The starting design is a 93-residue minibinder that lays a helix across the strands of its target, the pyrroloquinoline quinone biosynthesis peptide chaperone PqqD from Burkholderiales.

Target sequence: MNTALPLLSEHLRMRYEPAHAVWMLFLPDGVMKLNDSAAEIIRRCDGRHTVQAIVNELEELFETSGIATQVQTLIDEGTRRGWLV

Starting binder: MFWEVLREVLERRGMGEDYEGMKRNLERDLREAVERFRRGETDEREFKNDLLDAFFMNLSRVVLSRGLYSIPAPDLWRAFREYVEELYEEAAR

Backbone model:
Amino acid sequence: MNTALPLLSEHLRMRYEPAHAVWMLFLPDGVMKLNDSAAEIIRRCDGRHTVQAIVNELEELFETSGIATQVQTLIDEGTRRGWLV
Amino acid sequence: MFWEVLREVLERRGMGEDYEGMKRNLERDLREAVERFRRGETDEREFKNDLLDAFFMNLSRVVLSRGLYSIPAPDLWRAFREYVEELYEEAAR
Repeated sequence: MNTALPLLSEHLRMRYEPAHAVWMLFLPDGVMKLNDSAAEIIRRCDGRHTVQAIVNELEELFETSGIATQVQTLIDEGTRRGWLV
Repeated sequence: MFWEVLREVLERRGMGEDYEGMKRNLERDLREAVERFRRGETDEREFKNDLLDAFFMNLSRVVLSRGLYSIPAPDLWRAFREYVEELYEEAAR
């Protein structure tokens, strides 16, 4: 469960668009804008972070706590959509 | 053929006005990727990735400039993959 190492699917790419200051997700059939929190979570889905490691990094980055459920929810949804493996 | 598909996809979505600007910007980015490849700065894989990134980034800019969240473009993506091979063959000549 939390020992899984979520990984962005090889069929998707994530790129920053600097003129609009947003992250885009490149899908096989189009493009999609990511909100900032989704972008920060997905950027860490590199097959080398557990979910807990992602939570720890983001709590430190945002100087906050209690985001574990939010992170897990996004990862679960990304897995259901085929974005993450 | 790619450019005609691009125009048709944009026109079908009421975005025909974006065609000329997108074409101009995408052509510039593709040309820059070709020049890097010809100078030996990228290999075949890196070159083709640069072309794909140029396509998706320019499509993203049109989506974002229109205030849209996303655009599905499967026909355009298929046409662009074919165009990538054409550009590689020309650049490697």

Along binder helix 3, D53 forms salt bridges with target R13 and R15, R61 pairs with target E17, and F56, M57 and L64 supply nonpolar contacts. The binder's Y69, I71 and A73 hydrogen-bond, backbone to backbone, with target K33, V31 and D29, while helix 4 meets the target loop at P28.

All structures and binding effects here come from computation, not measurement. Each trial makes substitutions in the reference, the best binder so far, and they carry forward only if the variant becomes the new reference.

## Trial 1: Position 56

In helix 3, F56 rests against target F26 and V31. What does F56->L do?

Result: The modelled interface deteriorates, and no reliable pose emerges. Leucine may cover this patch less fully than the ring.

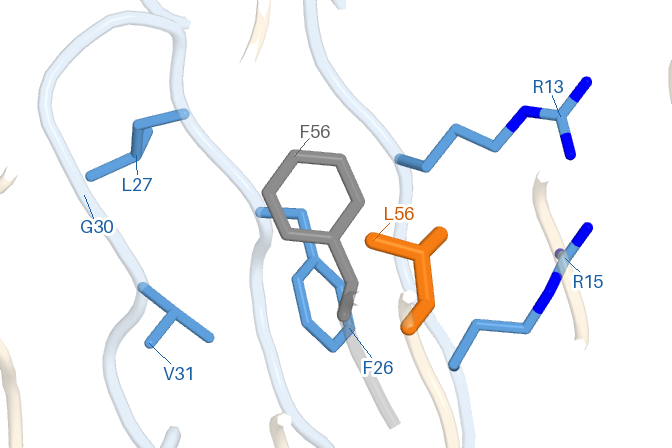
F56->L, with the old side chain gray, the new one orange and target residues, including F26 and V31, blue. Throughout, dashed lines are the polar contacts of just the one model drawn; the text follows the consensus of the predictions, so the two can differ.

## Trial 2: Position 61

R61, also in helix 3, lies against target E17 and forms a salt bridge with it. How does R61->V fare?

Result: It is predicted to be deleterious. The binder's placement becomes uncertain, plausibly because valine has neither the reach nor the charge to pair with E17.

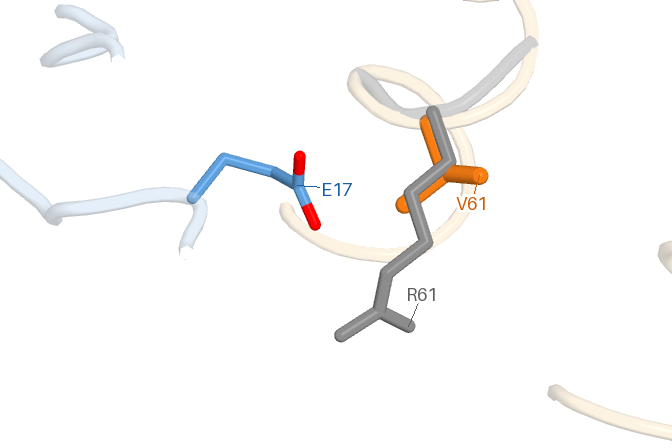
R61->V beside target E17.

## Trial 3: Positions 60 and 71

S60 in helix 3 touches target M24, and I71 in the binder's strand bonds to the backbone of target V31. What follows from S60->D + I71->S?

Result: The modelled interface deteriorates, leaving no dependable pose. Either a charge beside methionine or the loss of a strand-favoring side chain could be responsible.

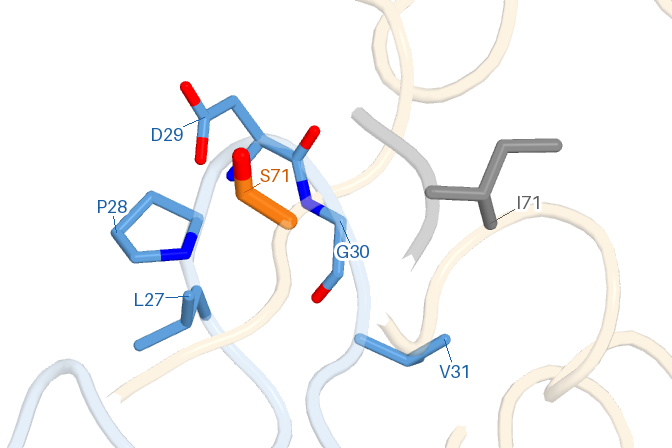
I71->S laid onto the reference pose, near target residues L27 to V31.

## Trial 4: Positions 49 and 71

N49 in helix 3 hydrogen-bonds to target R13, while I71 pairs with target V31. What about N49->V + I71->L?

Result: The pair is predicted to be neutral, so the reference stays. V49 makes no lasting target contact, but L71 keeps the backbone bond. The N49 bond therefore seems dispensable.

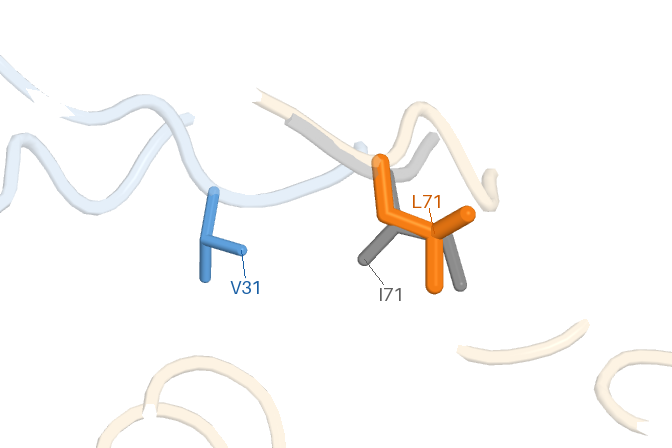
I71->L beside target V31.

## Trial 5: Position 77

W77 in helix 4 leans on target P28 and hydrogen-bonds to its backbone. What happens with W77->F?

Result: The modelled interface improves greatly, and this becomes the reference. F77 contacts target F26, P28, D29 and G30. Binder R81 takes up a bond to the P28 backbone, though binder V63 leaves target V31. The smaller ring probably fits the loop more closely.

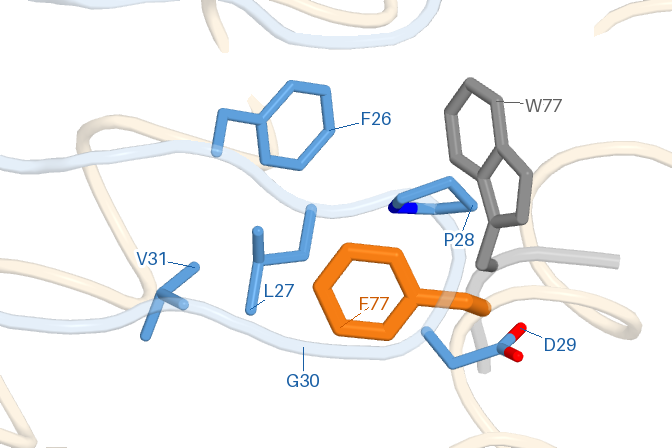
W77->F among target residues F26 to V31.

## Trial 6: Position 56

In the new reference, F56 touches target R15, M24, L25, F26 and V31. How does F56->L fare here?

Result: The substitution is predicted to be deleterious. L56 reaches only F26, supporting the idea that leucine gives up coverage and offers nothing in exchange.

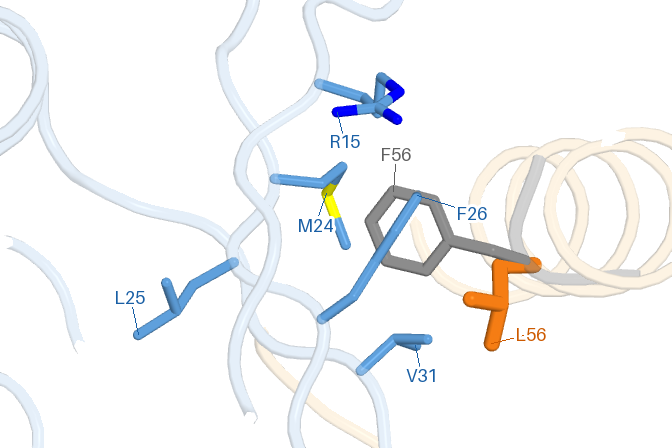
F56->L with target R15, M24, L25, F26 and V31.

## Trial 7: Position 69

The binder's loop residue Y69 shares a backbone hydrogen bond with target K33. What does Y69->D change?

Result: The modelled interface improves, and D69 joins the reference. It keeps the backbone bond and adds a salt bridge to K33, the likely source of the gain.

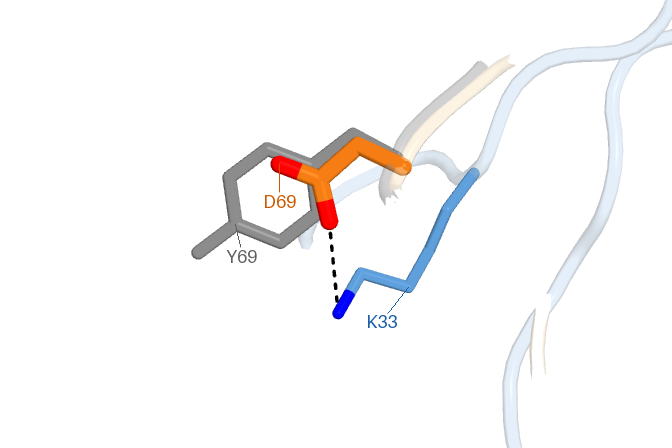
Y69->D beside target K33.

## Trial 8: Positions 53 and 70

D53 pairs with target R13 and R15, and S70 in the binder's strand touches target M32. What comes of D53->I + S70->W?

Result: Together they are predicted to be strongly deleterious. I53 touches target R15 and F26 without salt bridges, while W70 still meets M32. Binder L52 and M57 lose contact with the arginines. Lost charge pairing is a plausible cause, though tryptophan's bulk may contribute.

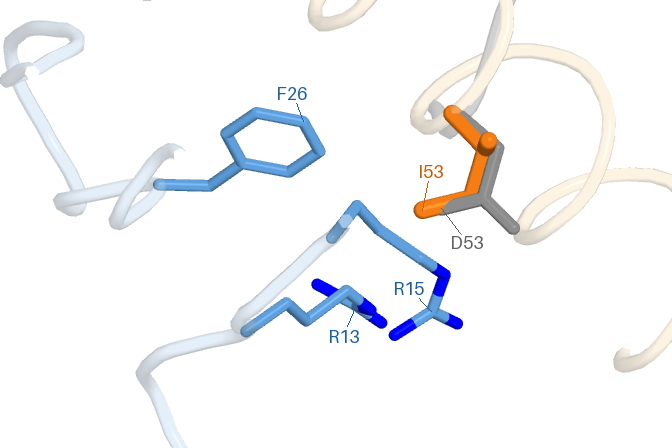
D53->I with target R13, R15 and F26.

## Trial 9: Positions 69 and 71

D69 holds target K33 by backbone and side chain, and I71 bonds to target V31. What is the effect of D69->F + I71->M?

Result: The modelled interface holds about level, and the reference is kept. Both backbone bonds survive, but the salt bridge goes. Binder F55 gains target F26 as binder M57 loses it, and F56 gains target R15 and M24. This repacking may offset the lost charge.

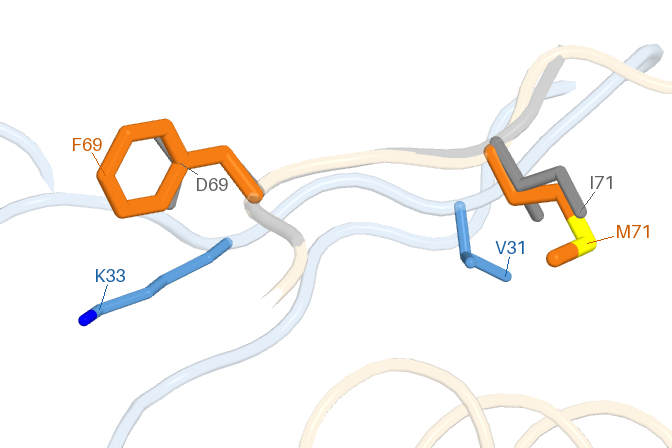
D69->F + I71->M beside target V31 and K33.

## Trial 10: Position 77

F77 sits against target P28, D29, G30 and V31. What does the added hydroxyl of F77->Y do?

Result: The modelled interface deteriorates. Y77 retains only P28, and binder R81 loses its bond there. The hydroxyl may keep the ring from settling against the loop.

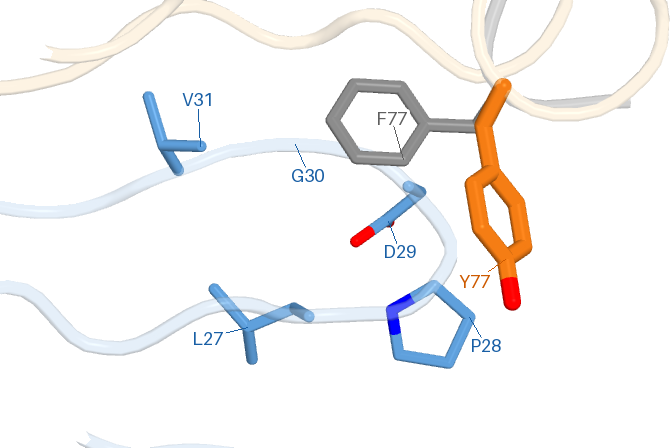
F77->Y near target residues L27 to V31.

## Trial 11: Position 61

R61 still forms its salt bridge with target E17. How does R61->Q compare?

Result: Glutamine is predicted to be deleterious and only grazes E17. Taken with the valine variant, this suggests that the position needs a long, positive side chain.

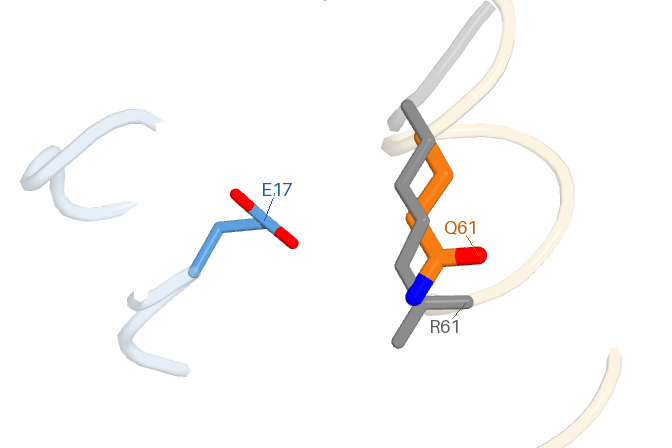
R61->Q beside target E17.

## Trial 12: Position 71

I71 meets target V31 through a backbone hydrogen bond. What happens with I71->R?

Result: The modelled interface deteriorates sharply. R71 has no persistent target contact, and binder L64 and D69 both let go of target K33. A nonpolar side chain here probably helps position the whole segment, even though the bond itself belongs to the backbone.

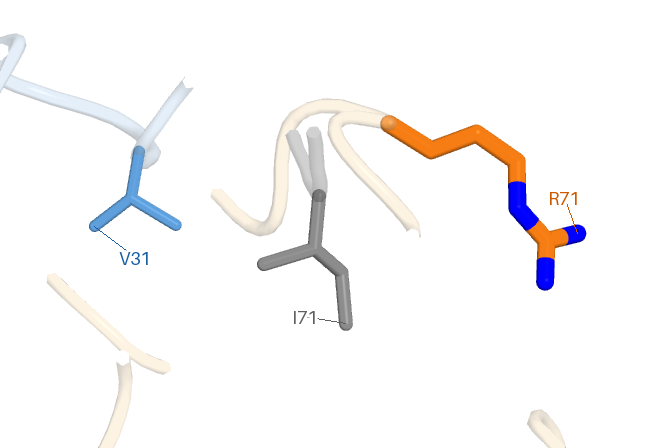
I71->R beside target V31.

## Trial 13: Position 64

L64 in helix 3 nestles among target E17, H20, V22, M24 and K33. How does the isomer swap L64->I fare?

Result: It is predicted to be deleterious. I64 loses V22 while keeping the rest, so branching nearer the backbone seems to fit this site less well.

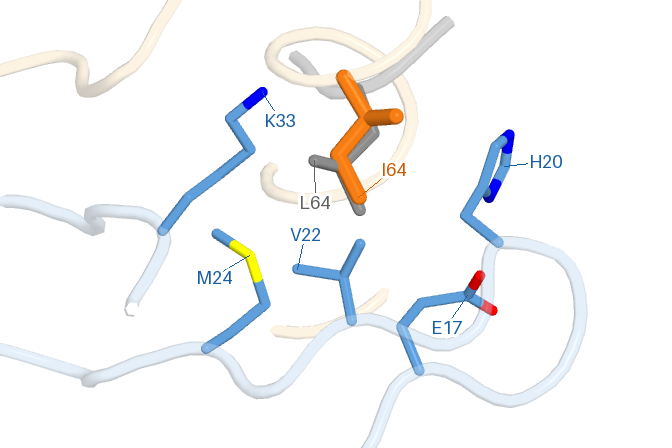
L64->I among target E17, H20, V22, M24 and K33.

## Trial 14: Position 59

L59 in helix 3 touches target V31. What does L59->F bring?

Result: The change is predicted to be neutral and is not kept. F59 still touches V31, and binder D69 gains packing against target K33, while binder I71 loses its backbone bond. There appears to be room for a ring, but no net benefit.

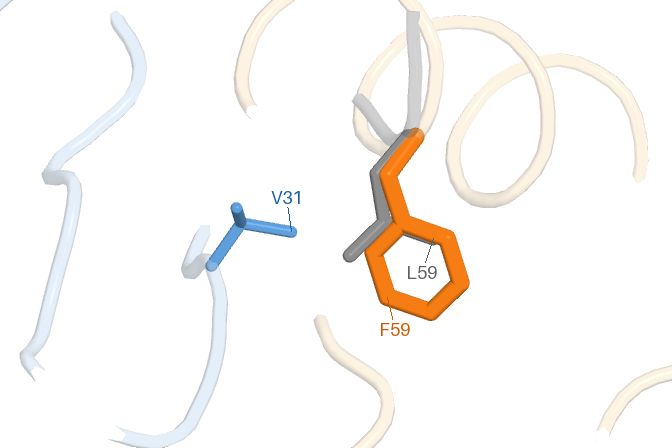
L59->F beside target V31.

## Trial 15: Positions 56 and 64

In the current reference, F56 contacts target R13 and F26, and L64 occupies the site around target V22 and M24. What follows from F56->I + L64->T?

Result: The modelled interface deteriorates severely, and the binder cannot be placed reliably. Shrinking both side chains probably removes packing at two sites, though their shares cannot be separated.

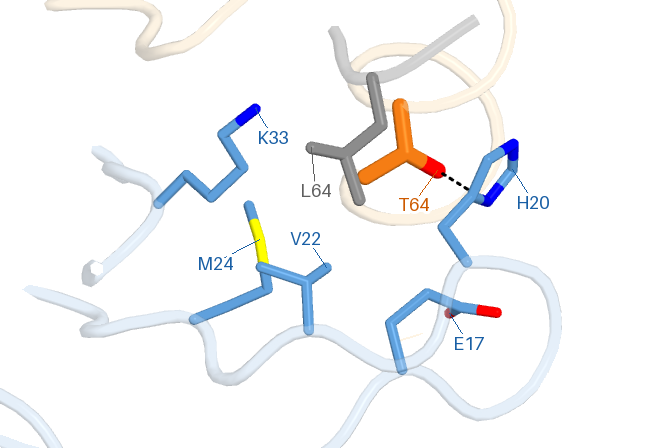
L64->T among target E17, H20, V22, M24 and K33.

## Trial 16: Positions 53 and 56

D53 pairs with target R13 and R15, and F56, a helical turn away, touches target R13 and F26. What comes of D53->H + F56->D?

Result: The pair is predicted to be beneficial, and both enter the reference. D56 now bridges both arginines and lies against R15 and F26, while H53 touches R15. Binder F77 gains F26, although binder N49 and L52 lose R13 and M57 loses F26. Position 56 may present the charge better, but neither substitution is tested alone.

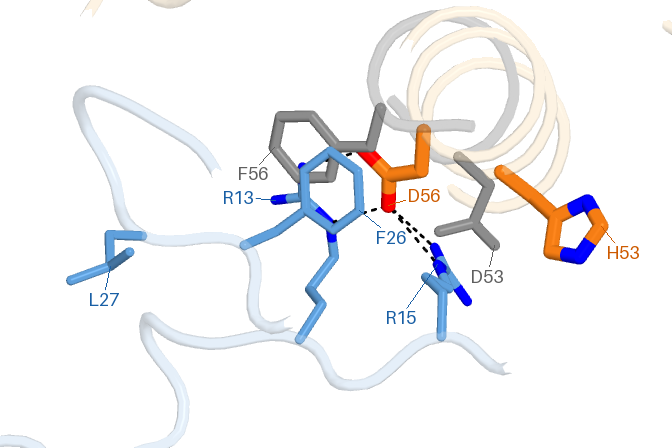
D53->H + F56->D with target R13, R15, F26 and L27.

## Trial 17: Position 77

F77 now contacts target F26 and P28 through V31. What does F77->R do?

Result: It is predicted to be strongly deleterious. R77 keeps F26 and P28 and bonds to the backbone of target H11, but lies near the positive target R13. Binder D56 loses its R13 salt bridge, and R81 its bond to P28. Repulsion and reduced loop packing probably outweigh the new bond.

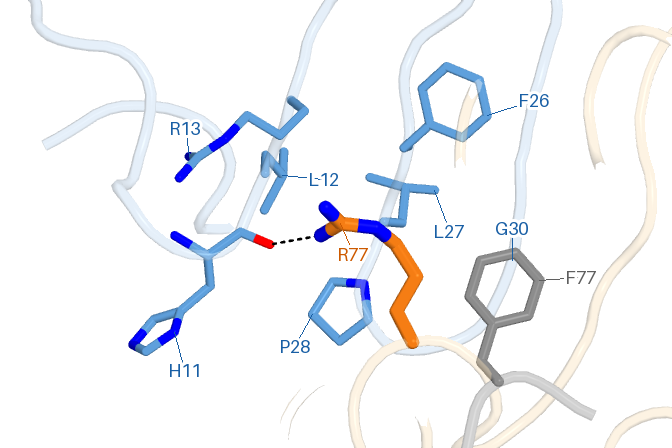
F77->R near target H11, R13, F26 and P28.

## Trial 18: Positions 56 and 69

D56 forms salt bridges with target R13 and R15, as D69 does with target K33. How does D56->F + D69->R fare?

Result: The modelled interface deteriorates markedly. F56 spreads over target R15, M24, L25, F26 and V31, while R69 touches target M32 and keeps its backbone bond. Neither forms a salt bridge, and the added packing apparently cannot make up for that.

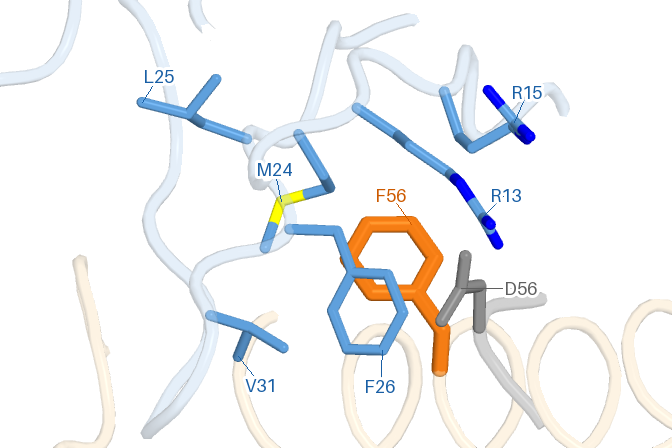
D56->F with target R13, R15, M24, L25, F26 and V31.

## Trial 19: Position 69

D69 engages target K33 through both a backbone bond and a salt bridge. What does D69->F do alone?

Result: It is predicted to be strongly deleterious, with no trustworthy pose. Losing the salt bridge likely matters, yet the same substitution is predicted to be neutral alongside I71->M in trial 9. That variant also has D53 and F56, so context may set the cost. The contacts do not settle why.

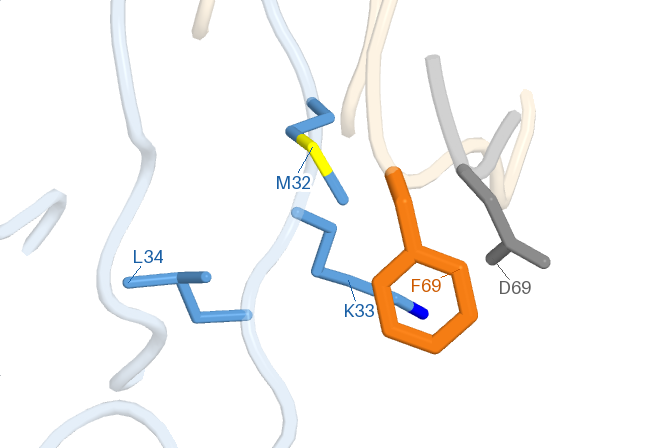
D69->F laid onto the reference pose, near target M32, K33 and L34.

## The final design

The best design overall is the reference from trial 16, carrying D53->H + F56->D + Y69->D + W77->F. Its interface is confidently predicted and, in the model, greatly improved over the start.

Final binder: MFWEVLREVLERRGMGEDYEGMKRNLERDLREAVERFRRGETDEREFKNDLLHAFDMNLSRVVLSRGLDSIPAPDLFRAFREYVEELYEEAAR

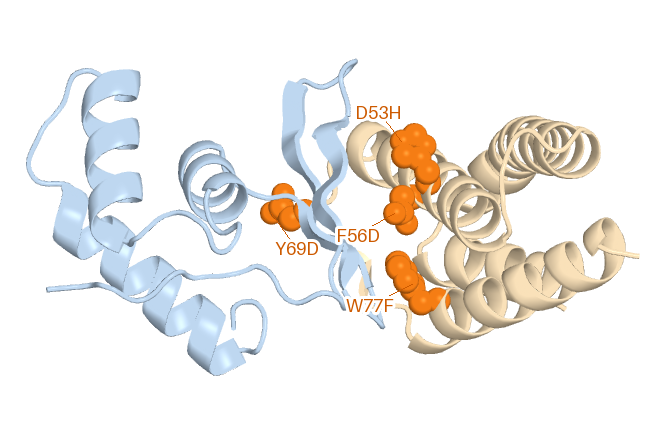
The final complex, with the target pale blue, the binder pale orange and side chains that differ from the start as orange spheres.

## What this target wants

The predictions favor complementary charges at three sites: an acid facing target R13 and R15, another at binder position 69 facing target K33, and arginine at 61 facing target E17. The best arrangement tried for the first is D56 with H53. When the acid sits at 53 instead, phenylalanine is preferred to leucine at 56.

They also favor closely fitted nonpolar side chains on the binder: phenylalanine at 77 against the target's P28 loop, and leucine at 64 near target V22 and M24. Isoleucine at 71 supports backbone pairing with target V31, and leucine or methionine appears tolerated there. Binder positions 49 and 59 seem more permissive.

The predictions argue against arginine at 71 or 77, tryptophan or tyrosine at 77, isoleucine at 64, and valine or glutamine at 61. They also disfavor leaving the target's R13 and R15 without an acidic partner.